User: How can a binder cover the exposed hydrophobic side chains of a protein surface while also accommodating the charged and polar groups among them? The target here is a PIN domain nuclease from Cyanobacteriota, and the binder is a 63-residue minibinder.

Target sequence: MALTQALILLDTNVVLYWLGGRLAKPLPSGQYFVSVITEIELLSYPNLSSDEDTQIRDFLSKITVVGIESSIKELAIALRKQYRLRLPDAIIAAIAQSLNATLFTNDVRLANLVGVNAQSVQIL

Starting binder: SNLEGLSPAAKIATTRFLLEMAQILLDLYENNGGDPREPEDAEMMRTIRGMIRENRRLLRELQ

Backbone model:
Amino acid sequence: MALTQALILLDTNVVLYWLGGRLAKPLPSGQYFVSVITEIELLSYPNLSSDEDTQIRDFLSKITVVGIESSIKELAIALRKQYRLRLPDAIIAAIAQSLNATLFTNDVRLANLVGVNAQSVQIL
Amino acid sequence: SNLEGLSPAAKIATTRFLLEMAQILLDLYENNGGDPREPEDAEMMRTIRGMIRENRRLLRELQ
Repeated sequence: MALTQALILLDTNVVLYWLGGRLAKPLPSGQYFVSVITEIELLSYPNLSSDEDTQIRDFLSKITVVGIESSIKELAIALRKQYRLRLPDAIIAAIAQSLNATLFTNDVRLANLVGVNAQSVQIL
Repeated sequence: SNLEGLSPAAKIATTRFLLEMAQILLDLYENNGGDPREPEDAEMMRTIRGMIRENRRLLRELQ
């Protein structure tokens, strides 16, 4: 049986849960993505210690950070208007749709979007 | 620095990528419904502007 590699997009909170050891179960095998908005949010987190900054950058070096290409920008603008999303959420949703990736999020608003495949995580 | 271990070209490319993305995000906030009176939007825009300044500074140092 040929296994299809899962495409997995993590929102910022799920990354924080993962780095903090708060996920009840390991995330599935697959190719991992985050939005550049998540990169910005993690690196701009208030009062980061030097060790925390290093941990975040090490994590980001091992996954794919997805930028805001023109098509993703246009889709994010449309989703923001259609669903009245804040821009960070609209960008993450646009990336999830563009990649056809499973978005790991506990945000019910994102999980209910048409055209976004979402999976929740259990937290310790 | 968290750029340690990258070639000089890779350090420049990473810094340029972050700078470009931050500029796109600021444009989105300014032109697509960011509300400077909304504290969350104001804080994000302030963060993005800070990242633009820092990455411009870093890019000048790397070049």

Reply: Burying nonpolar surface is generally favorable, but a polar group that loses its water needs a new partner, so shape and chemistry must match together. All structures and binding effects discussed here are inferred by computation, not measured. Each variant is compared with the parent, the best design up to that point.

User: What does N2W+L25F do to the starting binder?

Reply: It underperforms in silico. In the parent, the binder's loop residue N2 rests against target R57, and L25 in helix 1 against target I37 and I68. The variant has no reliable modelled pose, so contacts cannot explain the loss, and neither mutation can be singled out.

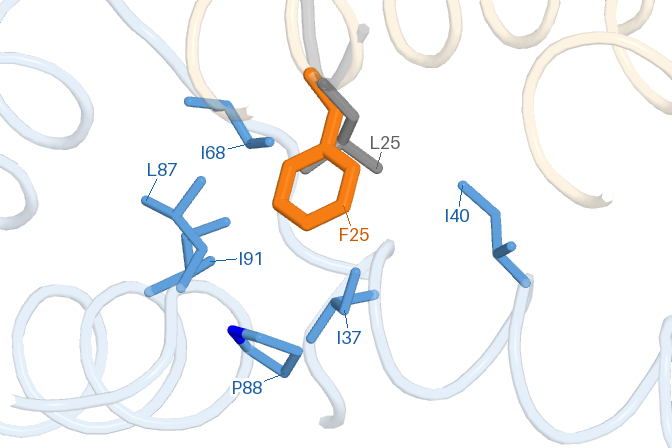
L25F is overlaid on the parent's pose, with the old side chain gray, the new one orange, and target residues including I37, I68 and L87 blue. Dashes in these pictures mark polar contacts in a single prediction; some don't hold up in repeat predictions, and the text doesn't count them.

User: What about D41W, in helix 2?

Reply: Predicted binding is weaker. Binder D41 forms a salt bridge with target R86, which a bulky, neutral tryptophan cannot make. The variant cannot be placed with confidence, leaving it unclear whether charge or size matters more.

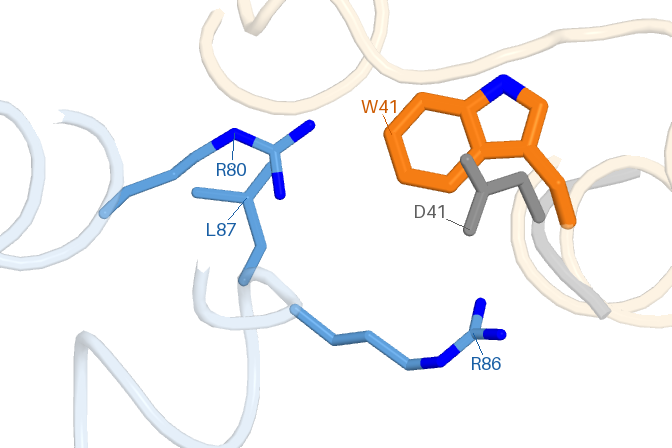
D41W is overlaid on the parent's pose near target R80, R86 and L87.

User: And L28W, in helix 1?

Reply: This variant underperforms in silico. Binder L28 nestles against target K73, I77 and L87. Tryptophan may be too large for that space, though there is no dependable pose to confirm it.

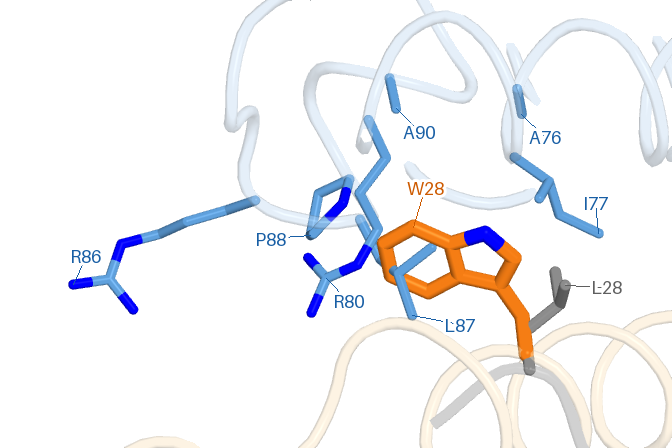
L28W is superimposed on the parent's pose beside target I77, R80 and L87.

User: How does M44L fare?

Reply: It gives weaker predicted binding. Binder M44, in helix 2, lies against target E41. Branched leucine might lack methionine's reach and flexibility, but the variant's placement is uncertain.

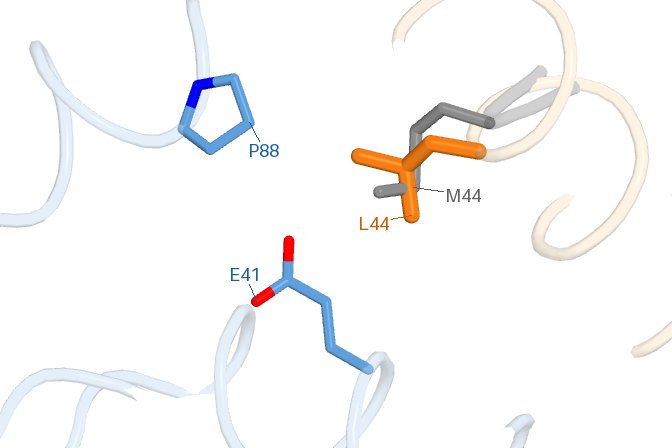
M44L is shown with target E41 and P88.

User: What happens with M21Q?

Reply: Predicted binding is far stronger, and this becomes the parent. Binder M21, in helix 1, touches target V36, G67 and I68. Glutamine stays against V36 and G67 and adds a hydrogen bond to the I68 backbone. Its amide probably satisfies a polar group in this target loop that methionine merely covers. The gain comes even though binder D41 loses its salt bridge to target R86.

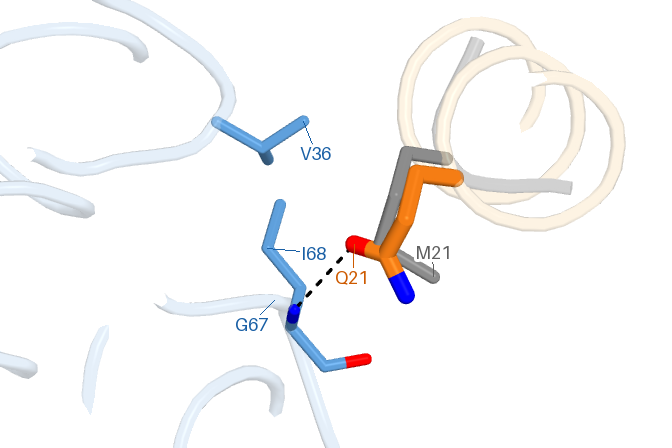
M21Q is shown with target V36, G67 and I68.

User: What does L25F do alone on this parent?

Reply: It underperforms in silico. Binder L25 contacts target I37 and I68, whereas phenylalanine keeps I37 and trades I68 for L87, P88 and I91. Binder F17 also leaves target G67. The wider reach apparently does not repay a looser hold on the target's G67–I68 loop.

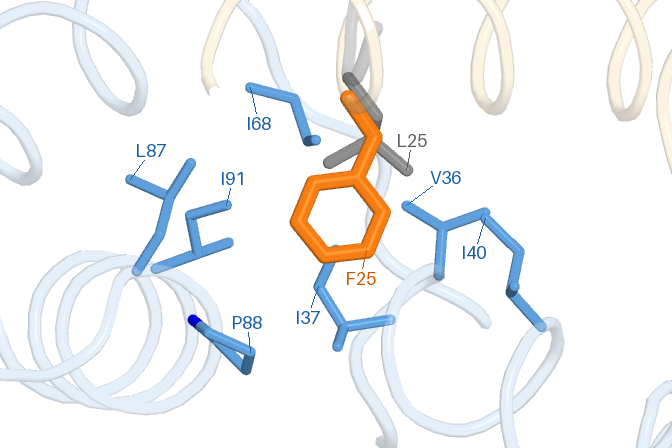
L25F appears among target I37, I68, L87, P88 and I91.

User: How about M51W?

Reply: Predicted binding is weaker. At this helix 2 position, both side chains lean on target I40. Binder S1 gains a backbone hydrogen bond to target E39, but binder F17 loses target G67, suggesting that the large ring shifts the binder's seating.

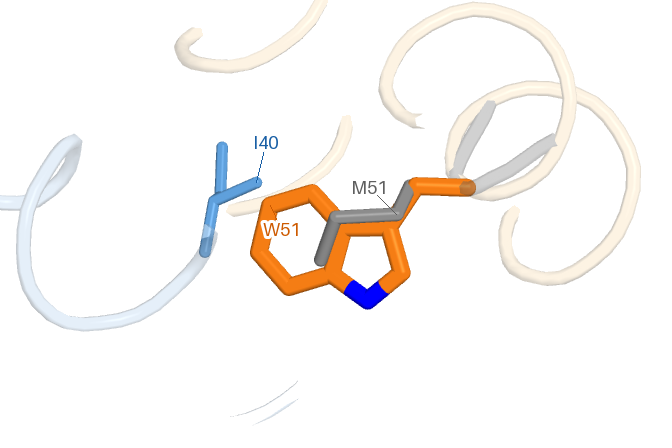
M51W is shown beside target I40.

User: And L18Y?

Reply: It outperforms the parent in silico by a wide margin and is carried forward with M21Q. In the parent, binder L18 on helix 1 only grazes target V36, E39 and I40. Tyrosine settles against V36 and E39 and hydrogen-bonds to E39, whose carboxylate suits a hydroxyl donor. Binder M44 also gains target I37 and I40, so the benefit may include better seating of helix 2.

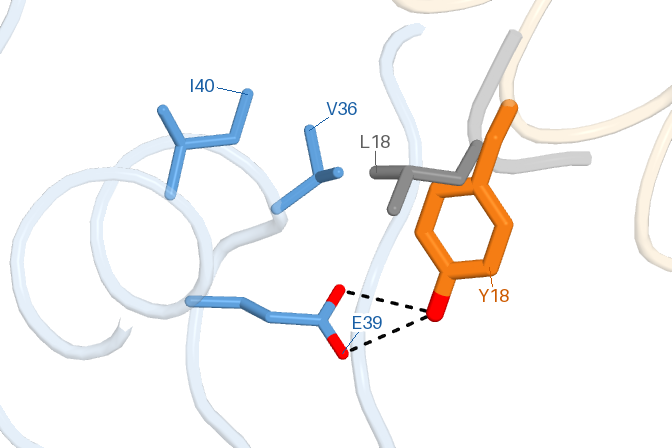
L18Y appears with target V36, E39 and I40.

User: What does N32H do?

Reply: Predicted binding is essentially unchanged, so the parent stays. In the loop between the binder's helices, either residue touches target I77 and makes a backbone hydrogen bond to target R80. Histidine seems to preserve the local geometry.

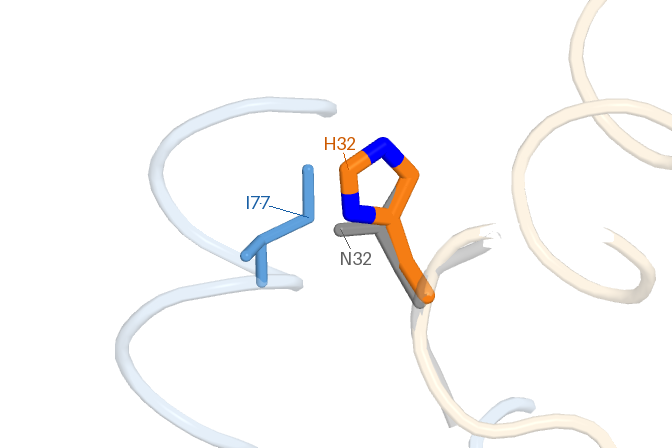
N32H is shown beside target I77.

User: And I24V, in helix 1?

Reply: It comes out about level in silico and is not kept. Both side chains meet target I68, so isoleucine's extra carbon appears dispensable.

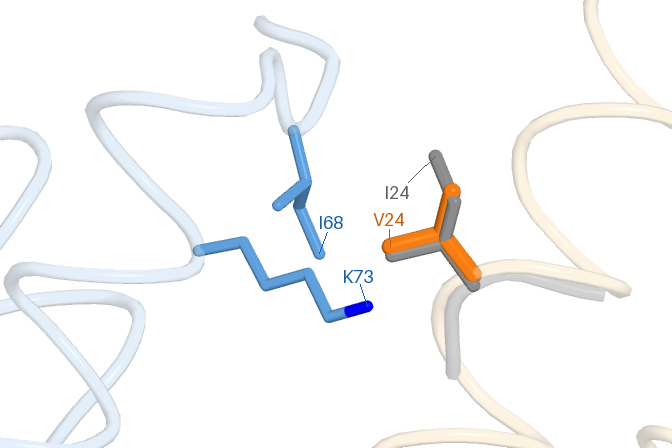
I24V is shown with target I68 and K73.

User: What comes of Q21Y?

Reply: Predicted binding is far weaker. Binder Q21 fits against target V36, G67 and I68 and hydrogen-bonds to the I68 backbone. No reliable pose emerges with tyrosine, whose rigid ring probably cannot put a polar group where the amide sits.

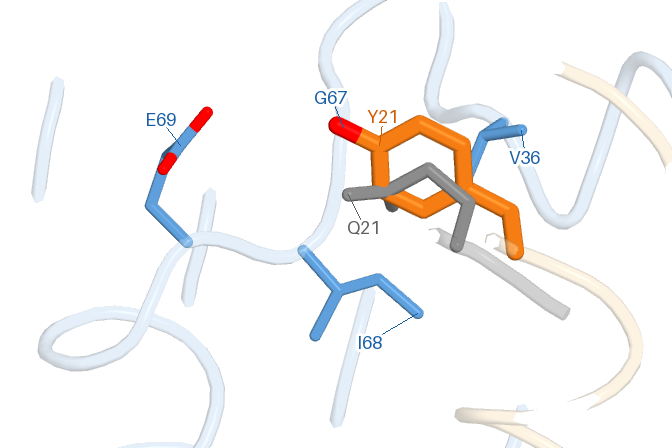
Q21Y appears with target V36, G67, I68 and E69.

User: How does I24L compare with the parent?

Reply: It underperforms in silico. Binder I24 sits against target I68, while leucine only brushes I68 and K73. Since valine is tolerated, branching close to the backbone may matter more than volume.

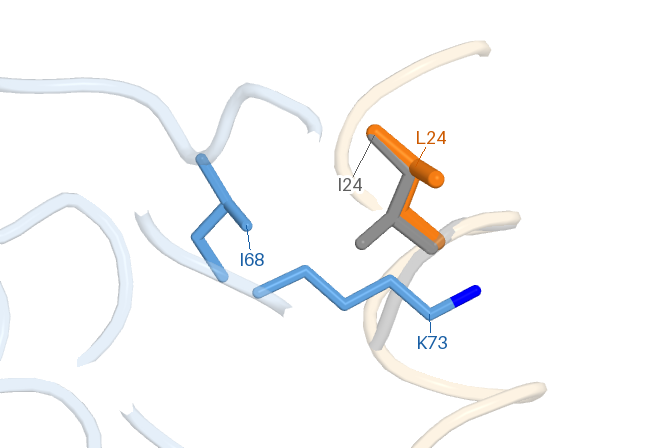
I24L is shown near target I68 and K73.

User: What about F17W+E43H?

Reply: Predicted binding is stronger, and both mutations join the parent. In helix 1, binder F17 touches target G67, and the broader tryptophan covers V36 too, while binder Y18 and Q21 give up their contact with it. In helix 2, binder E43 scarcely reaches target P46, whereas histidine lies against target S44 and hydrogen-bonds to its side chain and backbone. Binder T47 also gains contact with S44. Either mutation, or both, could account for the improvement.

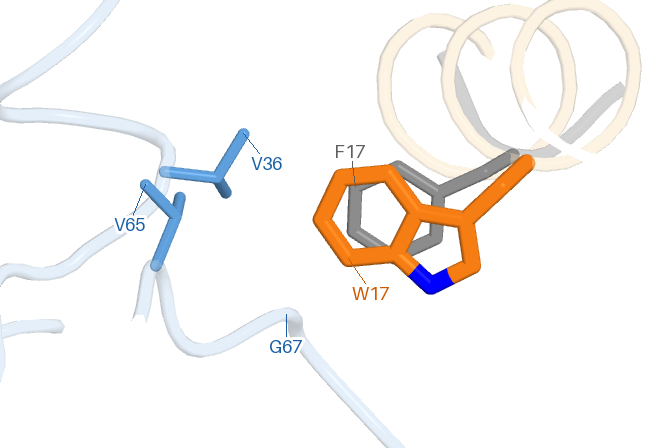
F17W is shown with target V36, V65 and G67.

User: How does I24Y+N32V fare?

Reply: The pair underperforms in silico. Binder position 24 exchanges target I68 for K73. Binder V32 keeps target I77 but loses the backbone hydrogen bond to target R80, perhaps because valine favors a different loop shape. The two effects cannot be separated here.

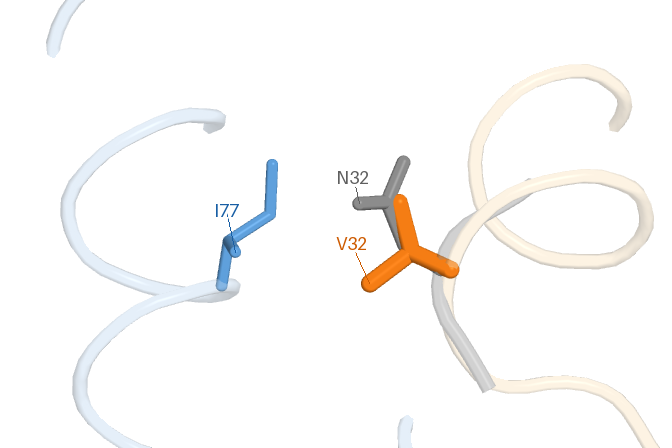
N32V is shown beside target I77.

User: And Q23E+N32H?

Reply: Predicted binding is about the same, and neither mutation is kept. Binder position 23, in helix 1, has no persistent target contact with either side chain. Binder H32 again preserves the interactions with target I77 and R80.

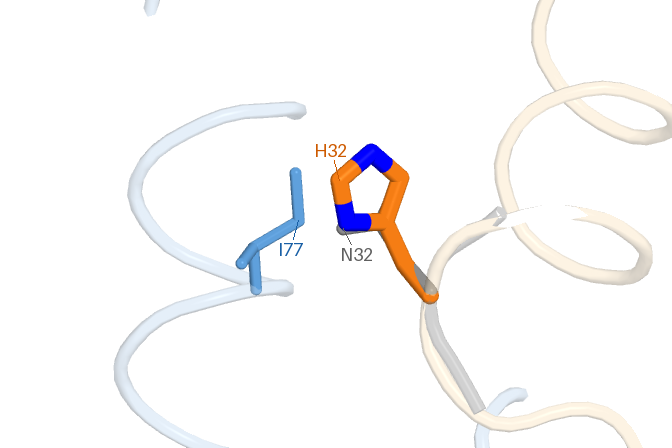
N32H appears next to target I77.

User: What does M51A do?

Reply: It underperforms sharply in silico. Binder M51 reaches target I40, but alanine makes no lasting contact. Binder H43 also loses its packing and hydrogen bonds with target S44, although binder Y18 and Q21 regain target V36. With tryptophan also disfavored, methionine seems well sized to seat helix 2.

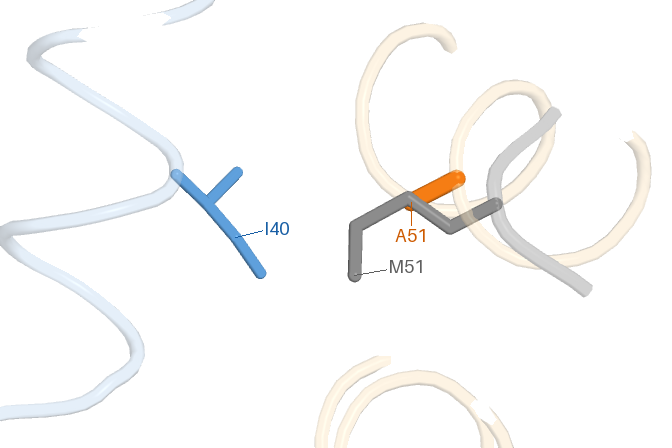
M51A is shown with target I40.

User: How about Q21F?

Reply: Predicted binding is much weaker. The parent's Q21 touches target G67 and hydrogen-bonds to the I68 backbone, a bond that phenylalanine's side chain cannot make. The variant's pose is uncertain, but the results with methionine, tyrosine and phenylalanine together suggest a need for a slim, polar side chain.

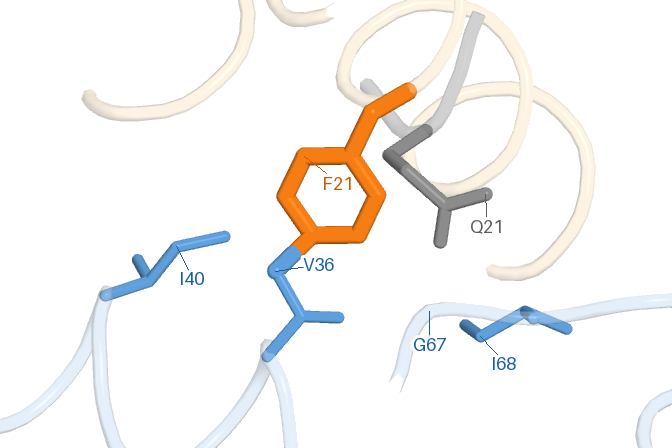
Q21F appears with target V36, I40, G67 and I68.

User: What happens with Y18N+N32H?

Reply: It roughly ties in silico, so the parent stays. Binder Y18 contacts and hydrogen-bonds to target E39, while asparagine finds no steady partner. Binder H32 retains target I77 and R80. The contacts do not explain why losing tyrosine costs so little after its earlier large gain. Perhaps W17 and H43 now compensate.

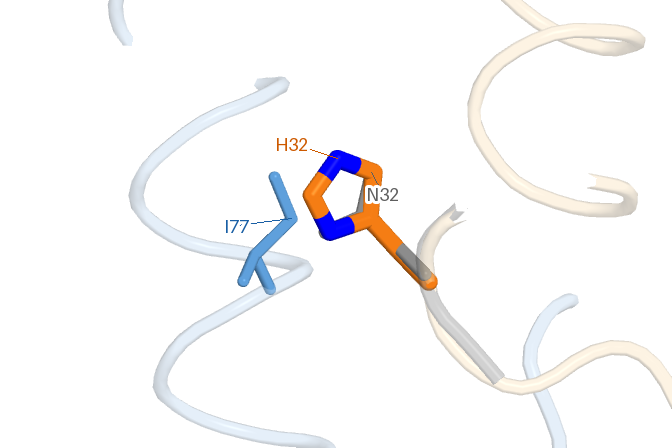
N32H is shown alongside target I77.

User: Which design ranks highest overall?

Reply: The one carrying F17W+L18Y+M21Q+E43H, whose predicted binding is far stronger than the starting binder's and whose interface is modelled with confidence.

Final binder: SNLEGLSPAAKIATTRWYLEQAQILLDLYENNGGDPREPEDAHMMRTIRGMIRENRRLLRELQ

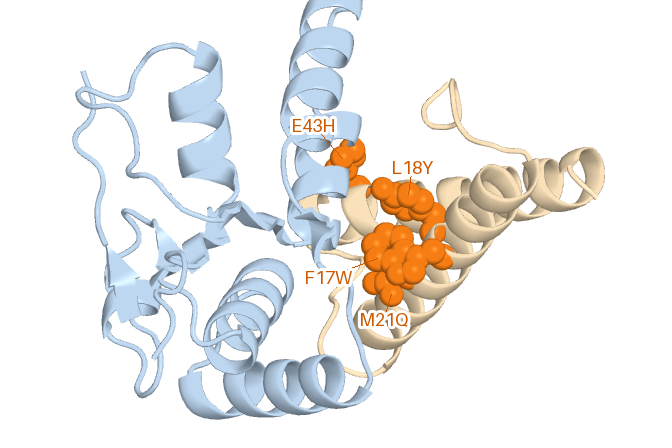
The final complex is shown with the target pale blue, the binder pale orange, and side chains that differ from the start as orange spheres.

User: What does this target want from a binder?

Reply: The predictions favor a well-placed hydrogen bond surrounded by closely fitted hydrophobic side chains. The clearest preference is for glutamine at binder position 21, paired with the backbone of target I68. Around it, they favor isoleucine or valine at 24 against target I68, leucine at 25 against target I37 and I68, and leucine at 28 against target K73, I77 and I91. Tyrosine at 18, facing target E39, is much preferred to leucine, though its hydrogen bond appears dispensable in the final design.

On helix 2, the predictions favor flexible methionines at 44 and 51 over target I40. Binder W17 over target V36 and G67, and binder H43 against target S44, are supported only as a pair. Binder position 32 accepts asparagine or histidine, both preserving the backbone bond to target R80. The model also retains salt bridges from binder D27 and E40 to target K73 and R86, respectively, though no variant tests them.

The predictions argue against aromatic rings at binder positions 21, 25 and 28, leucine at 24 or 44, tryptophan at 41, and either alanine or tryptophan at 51. At this site, matching each side chain's shape and polarity to its neighbors appears to count for more than adding bulk.